Designing a nanobody against a Cytophagales nucleotidyl transferase domain protein

The target was a polymerase nucleotidyl transferase domain-containing protein from Cytophagales.

Target sequence: MITAVQNKQQVFERVQSHQSALKQFGAARLGLFGSFVRDEQTVDSDVDIVVKFQEGQKKIRNLLDMADYLEALMGRKTDLLTWEGMAEFVRKYVSNEVEFISFTD

Starting nanobody, numbered sequentially: QVQLVETGGGLVQPGGSLRLSCTASGFTYKSFSDHWVRQAPGKGLEWLSSIKENGGDKSYADSVKGRFTISRDNAKNTLYLQMNSLQPDDTAVYFCARLKRERGILFGDYWGQGTQVTVSS

All structures and changes in binding described here came from computation, not from measurement.

The first variant put phenylalanine in place of Leu99 and tyrosine in place of Arg103, both in the binder's CDR3 loop. It was predicted to bind more weakly than the starting design, which remained the template, the best design so far and the basis for further edits. Leu99 had rested against target Phe89 and Val90, while Arg103 had touched target Leu64 and formed a salt bridge with target Asp68. The variant could not be placed reliably on the target, and neither edit could be blamed alone.

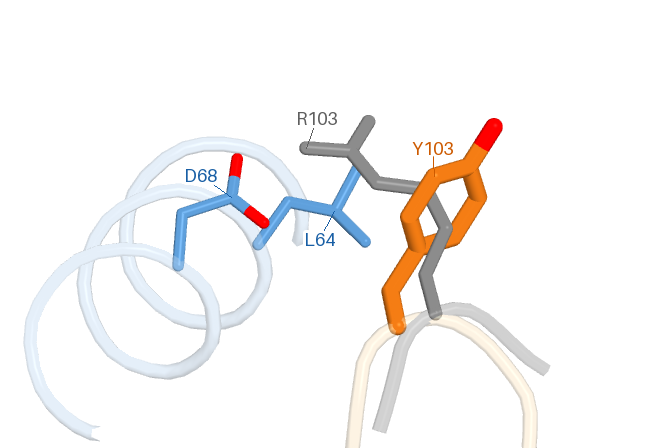
Tyrosine in place of Arg103 near target Leu64 and Asp68, with the old side chain gray, the new one orange and target residues blue. Each close-up shows one of several predicted models, with close polar atoms joined by dashes; the discussion ignores those that don't recur across predictions.

Isoleucine in place of His35 in CDR1, with aspartate in place of Arg101 in CDR3, scored below the template. His35 had contacted target Phe89, and Arg101 had paired with target Asp46 and Asp79. The new binding geometry was uncertain, but an aspartate facing those acids would plausibly be repelled.

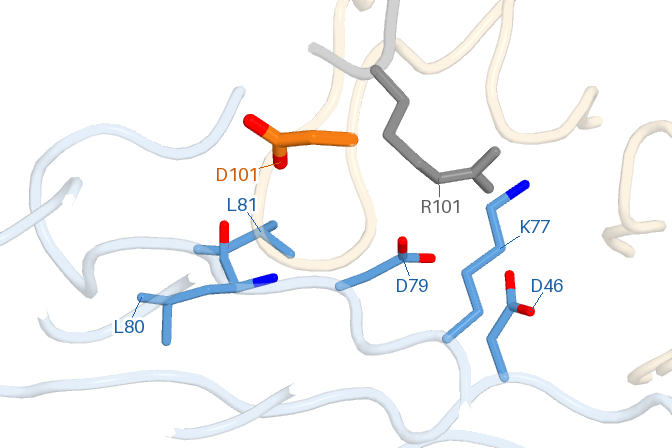
Aspartate in place of Arg101, overlaid on the template's pose, with target Asp46, Lys77 and Asp79.

Methionine in place of Gly108 in CDR3 lowered the predicted affinity. The glycine had made no lasting target contact, and the variant had no dependable pose, so contacts did not explain the result. Glycine may have permitted a loop shape that methionine disfavored.

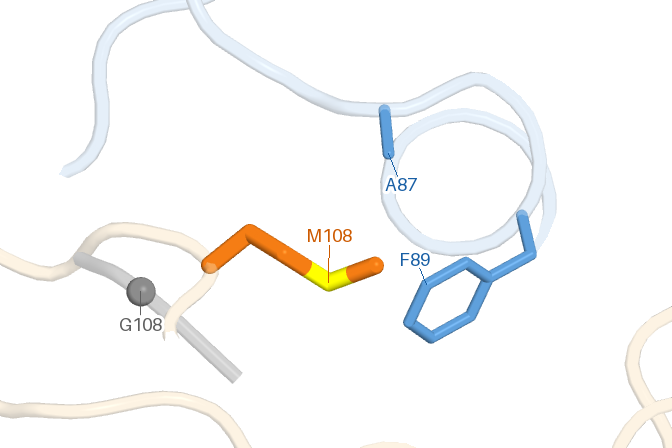
Methionine in place of Gly108, with target Ala87 and Phe89.

Lysine in place of Asp57 in CDR2 had a negative predicted effect. Asp57 had hydrogen-bonded to the target at Ser35, Ser45 and the backbone of Asp46, despite lying near the like charges of target Asp46 and Asp48. The lysine's placement was unresolved, but those hydrogen bonds apparently mattered more than a complementary charge.

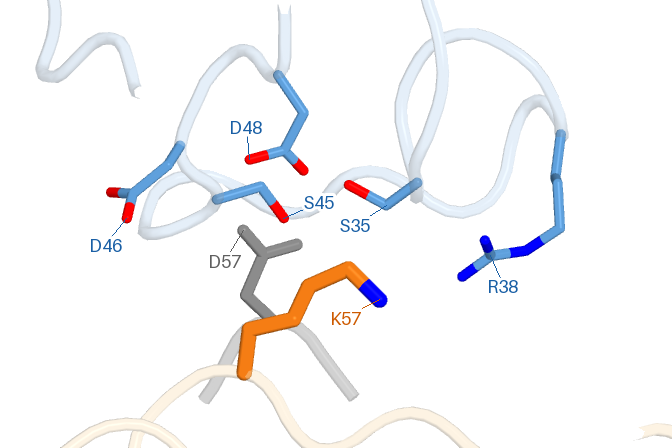
Lysine in place of Asp57, with target Ser35, Ser45, Asp46 and Asp48.

A variant with leucine in place of Ala97 and aspartate in place of Gly104, both in CDR3, was predicted to bind more weakly. Ala97 had sat against target Phe89, and Gly104 had made a backbone-to-backbone hydrogen bond with Leu80 in a target strand. No trustworthy pose emerged, though either larger side chain might have crowded a close fit.

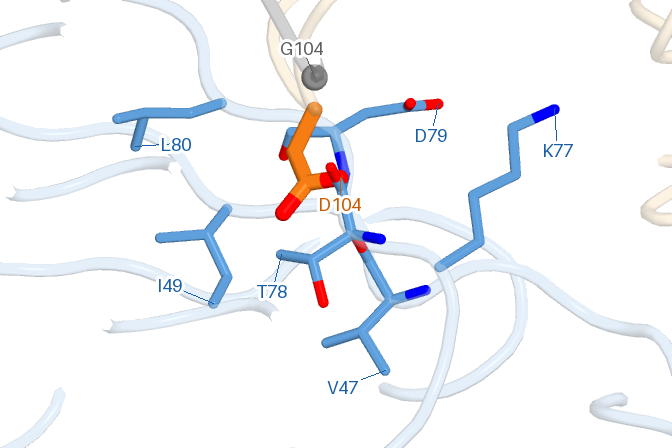
Aspartate in place of Gly104, overlaid on the template's pose, with target Thr78, Asp79 and Leu80.

Glycine in place of Arg101 scored below the template. The edit removed the side chain that had bridged to target Asp46 and Asp79 and lain along target Lys77, and it left the pose uncertain. Because it came alone, it suggested that the arginine was useful despite the positive lysine nearby.

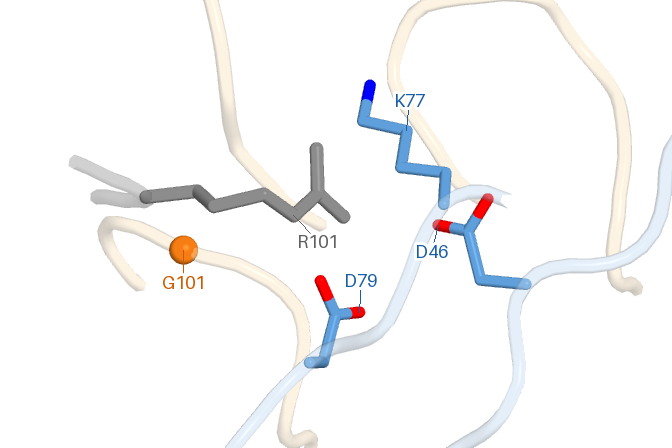
Glycine in place of Arg101, overlaid on the template's pose, with target Asp46, Lys77 and Asp79.

With tyrosine in place of Lys52 and aspartate in place of Ser59, both in CDR2, predicted affinity was lower. Lys52 had formed salt bridges with target Asp46, Asp48 and Asp79, and Ser59 had hydrogen-bonded to target Arg38. Taking a positive charge from this acidic cluster while adding a negative one probably hurt, although no reliable structure showed how.

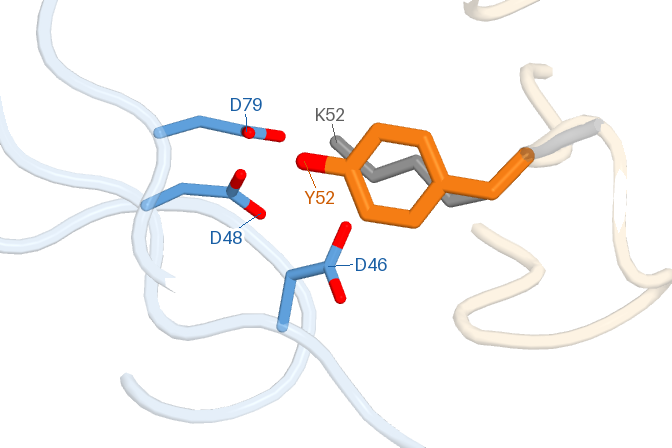
Tyrosine in place of Lys52, overlaid on the template's pose, with target Asp46, Asp48 and Asp79.

The variant with methionine in place of Leu106 in CDR3 was predicted to bind more tightly and became the template. Both residues lay against target Asp79 and Leu81 and made a backbone hydrogen bond with target Leu80. The unchanged contacts did not explain the gain, though the flexible, unbranched methionine may have fitted the strand better.

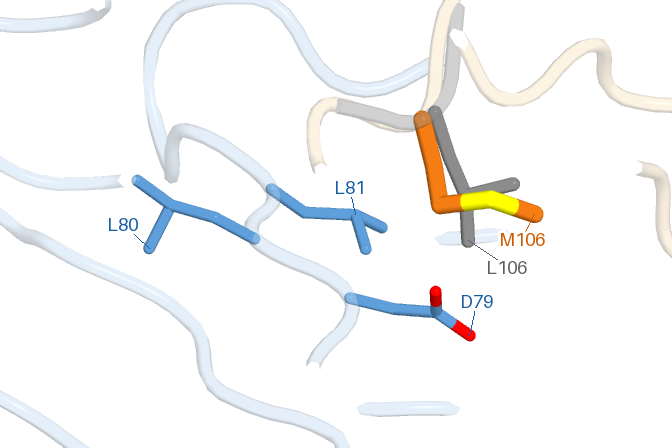
Methionine in place of Leu106, with target Asp79, Leu80 and Leu81.

Histidine in place of Arg101, with glutamate in place of Gly104, scored far below the new template. There, Arg101 had paired with target Glu71 and Asp79 and hydrogen-bonded to the backbone of target Thr78, while Gly104 had held the backbone of target Leu80. The variant found no convincing pose. Lost salt bridges and disturbed backbone pairing could both have contributed.

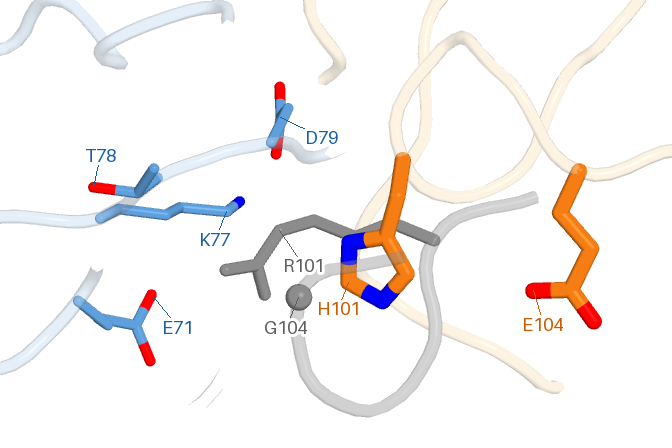
Histidine in place of Arg101 and glutamate in place of Gly104, overlaid on the template's pose, with target Glu71, Lys77, Thr78 and Asp79.

For methionine in place of Ser59, the predicted effect was negative. The new contacts were uncertain, but methionine lacked the hydroxyl group that suited serine to hydrogen bonding with target Arg38.

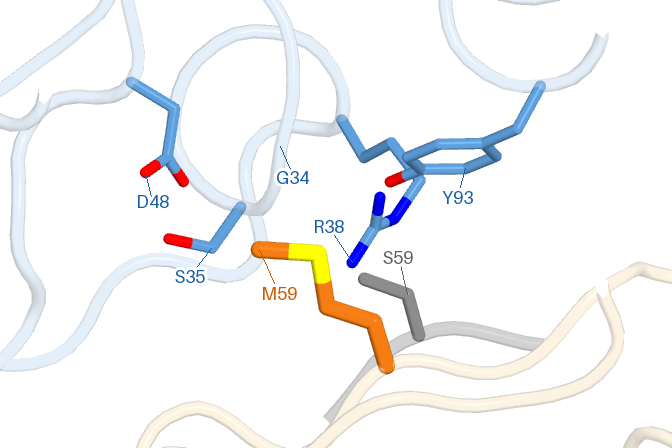
Methionine in place of Ser59, with target Arg38, Asp48 and Tyr93.

Tyrosine in place of Ser59 also lowered the predicted affinity. It leaned on target Gly34 and Arg38 and hydrogen-bonded to target Asp48, but lost serine's hydrogen bond to that arginine. The new contacts seemingly did not compensate for the lost bond or the added bulk.

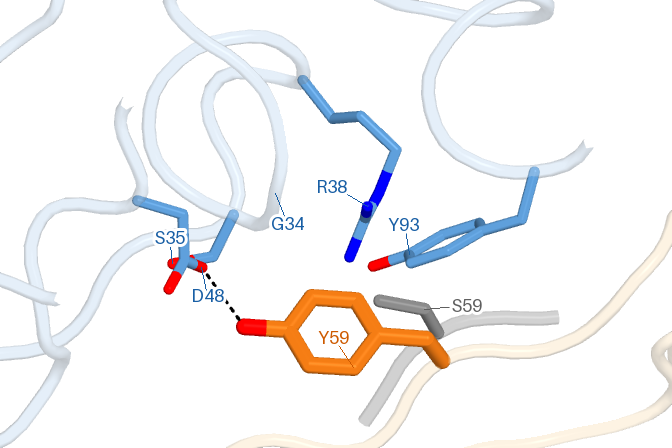
Tyrosine in place of Ser59, with target Gly34, Arg38 and Asp48.

Serine in place of Asn54 in CDR2 left the predicted affinity about the same, and the template was kept. The asparagine had only grazed target Asp44, and serine made no persistent contact, so there was probably little to lose.

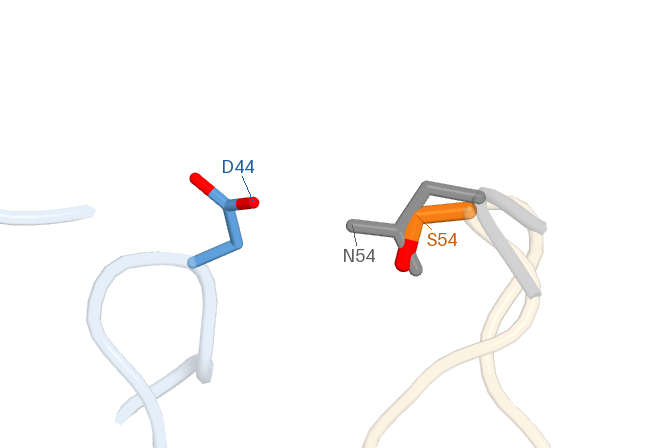
Serine in place of Asn54, with target Asp44.

Tryptophan in place of Asn54 scored above the template and was carried forward. Its broad ring lay against Asp44 and Ser45 in a target loop. It probably covered surface that the shorter asparagine and serine could scarcely reach.

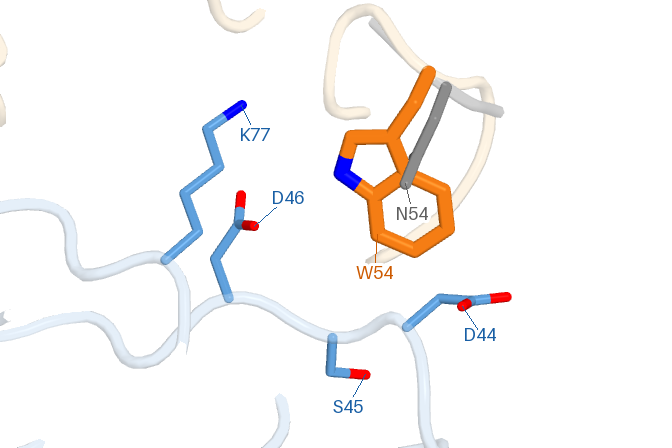
Tryptophan in place of Asn54, with target Asp44, Ser45 and Asp46.

With arginine in place of Ser59 and valine in place of Ile105 in CDR3, the binder was predicted to bind more weakly. Arginine gained a salt bridge with target Asp48 and kept the hydrogen bond to target Tyr93 that serine made in this template, but lost that to target Arg38. Isoleucine had spanned the target's helical Leu63, Leu64 and Ala67, whereas the shorter valine reached only Leu63. Hydrogen bonds also vanished between binder Ser31 and target Lys77, binder Asp57 and target Ser35, and the binder's Lys58 backbone and target Arg38. Either edit might have loosened the wider fit.

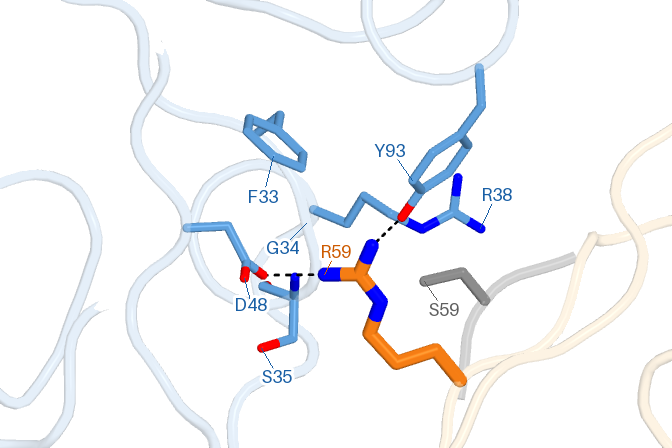
Arginine in place of Ser59, with target Ser35, Arg38, Asp48 and Tyr93.

Valine in place of Lys100 and tyrosine in place of Arg103, both in CDR3, raised the predicted affinity and entered the template. Neither residue at position 100 made steady target contact. Tyr103 gave up the salt bridge with target Asp68 but stayed against target Leu64, a reasonable partner for an aromatic ring. The gain could not be assigned to either edit. It did hint that phenylalanine at 99 had been the first variant's liability, although the templates differed.

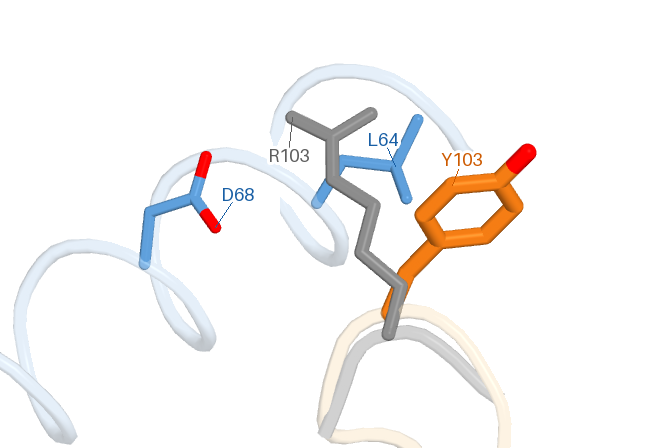
Tyrosine in place of Arg103, with target Leu64 and Asp68.

Glutamate in place of Lys30 in CDR1, with alanine in place of Asp109 in CDR3, had a positive predicted effect, and both edits were kept. Position 30 had no stable target contact before or after. Asp109 had touched target Ala87, whereas alanine met target Phe89. A small nonpolar group plausibly suited that ring, though the edits were not tested separately. The gain came even though binder Glu53 now lay near the like charge of target Asp46.

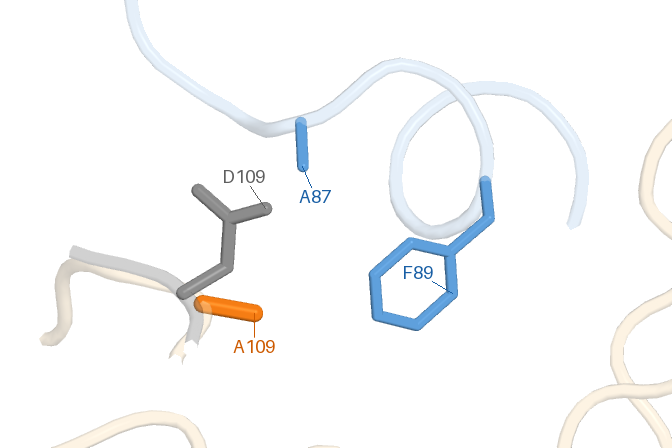
Alanine in place of Asp109, with target Ala87 and Phe89.

This variant was the best overall, carrying Glu30, Trp54, Val100, Tyr103, Met106 and Ala109. It was predicted to bind far more tightly than the starting design, and its interface was modelled with confidence.

Final sequence: QVQLVETGGGLVQPGGSLRLSCTASGFTYESFSDHWVRQAPGKGLEWLSSIKEWGGDKSYADSVKGRFTISRDNAKNTLYLQMNSLQPDDTAVYFCARLVREYGIMFGAYWGQGTQVTVSS

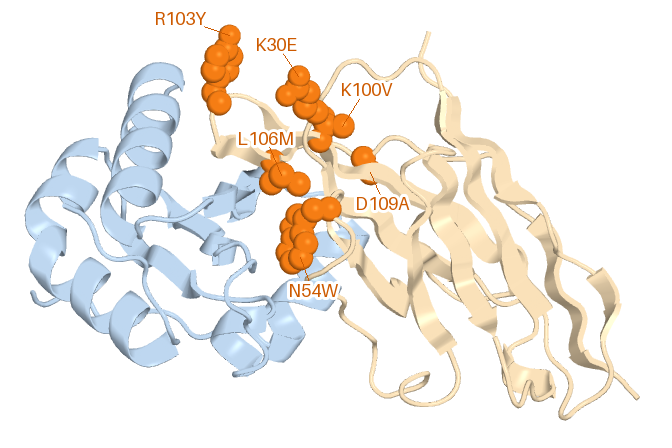
The final complex, with the target pale blue, the binder pale orange and side chains that differ from the start as orange spheres.

Taken together, the predictions favored positive side chains at binder positions 52 and 101, with lysine facing target Asp46, Asp48 and Asp79, and arginine facing target Glu71 and Asp79. Nearby, they favored the binder's short hydrogen-bonding Asp57 and Ser59, and a large aromatic ring at 54. Along the target strand, binder Gly104 and Met106 paired with the backbone of target Leu80. Largely nonpolar packing completed the preferred interface: binder Tyr103 and Ile105 covered the target helix around Leu64, binder Leu99 met target Val90, and binder His35, Val37, Trp47, Ala97, Ala109 and Trp111 surrounded target Phe89.

In the binder, the predictions argued against removing Arg101, reversing the charge of Asp57, enlarging Ser59 or putting methionine at 108. On the less certain evidence of paired edits, they also disfavored replacing His35 or Lys52, adding bulk at 97 or 99, placing an acid at 104 and shortening Ile105.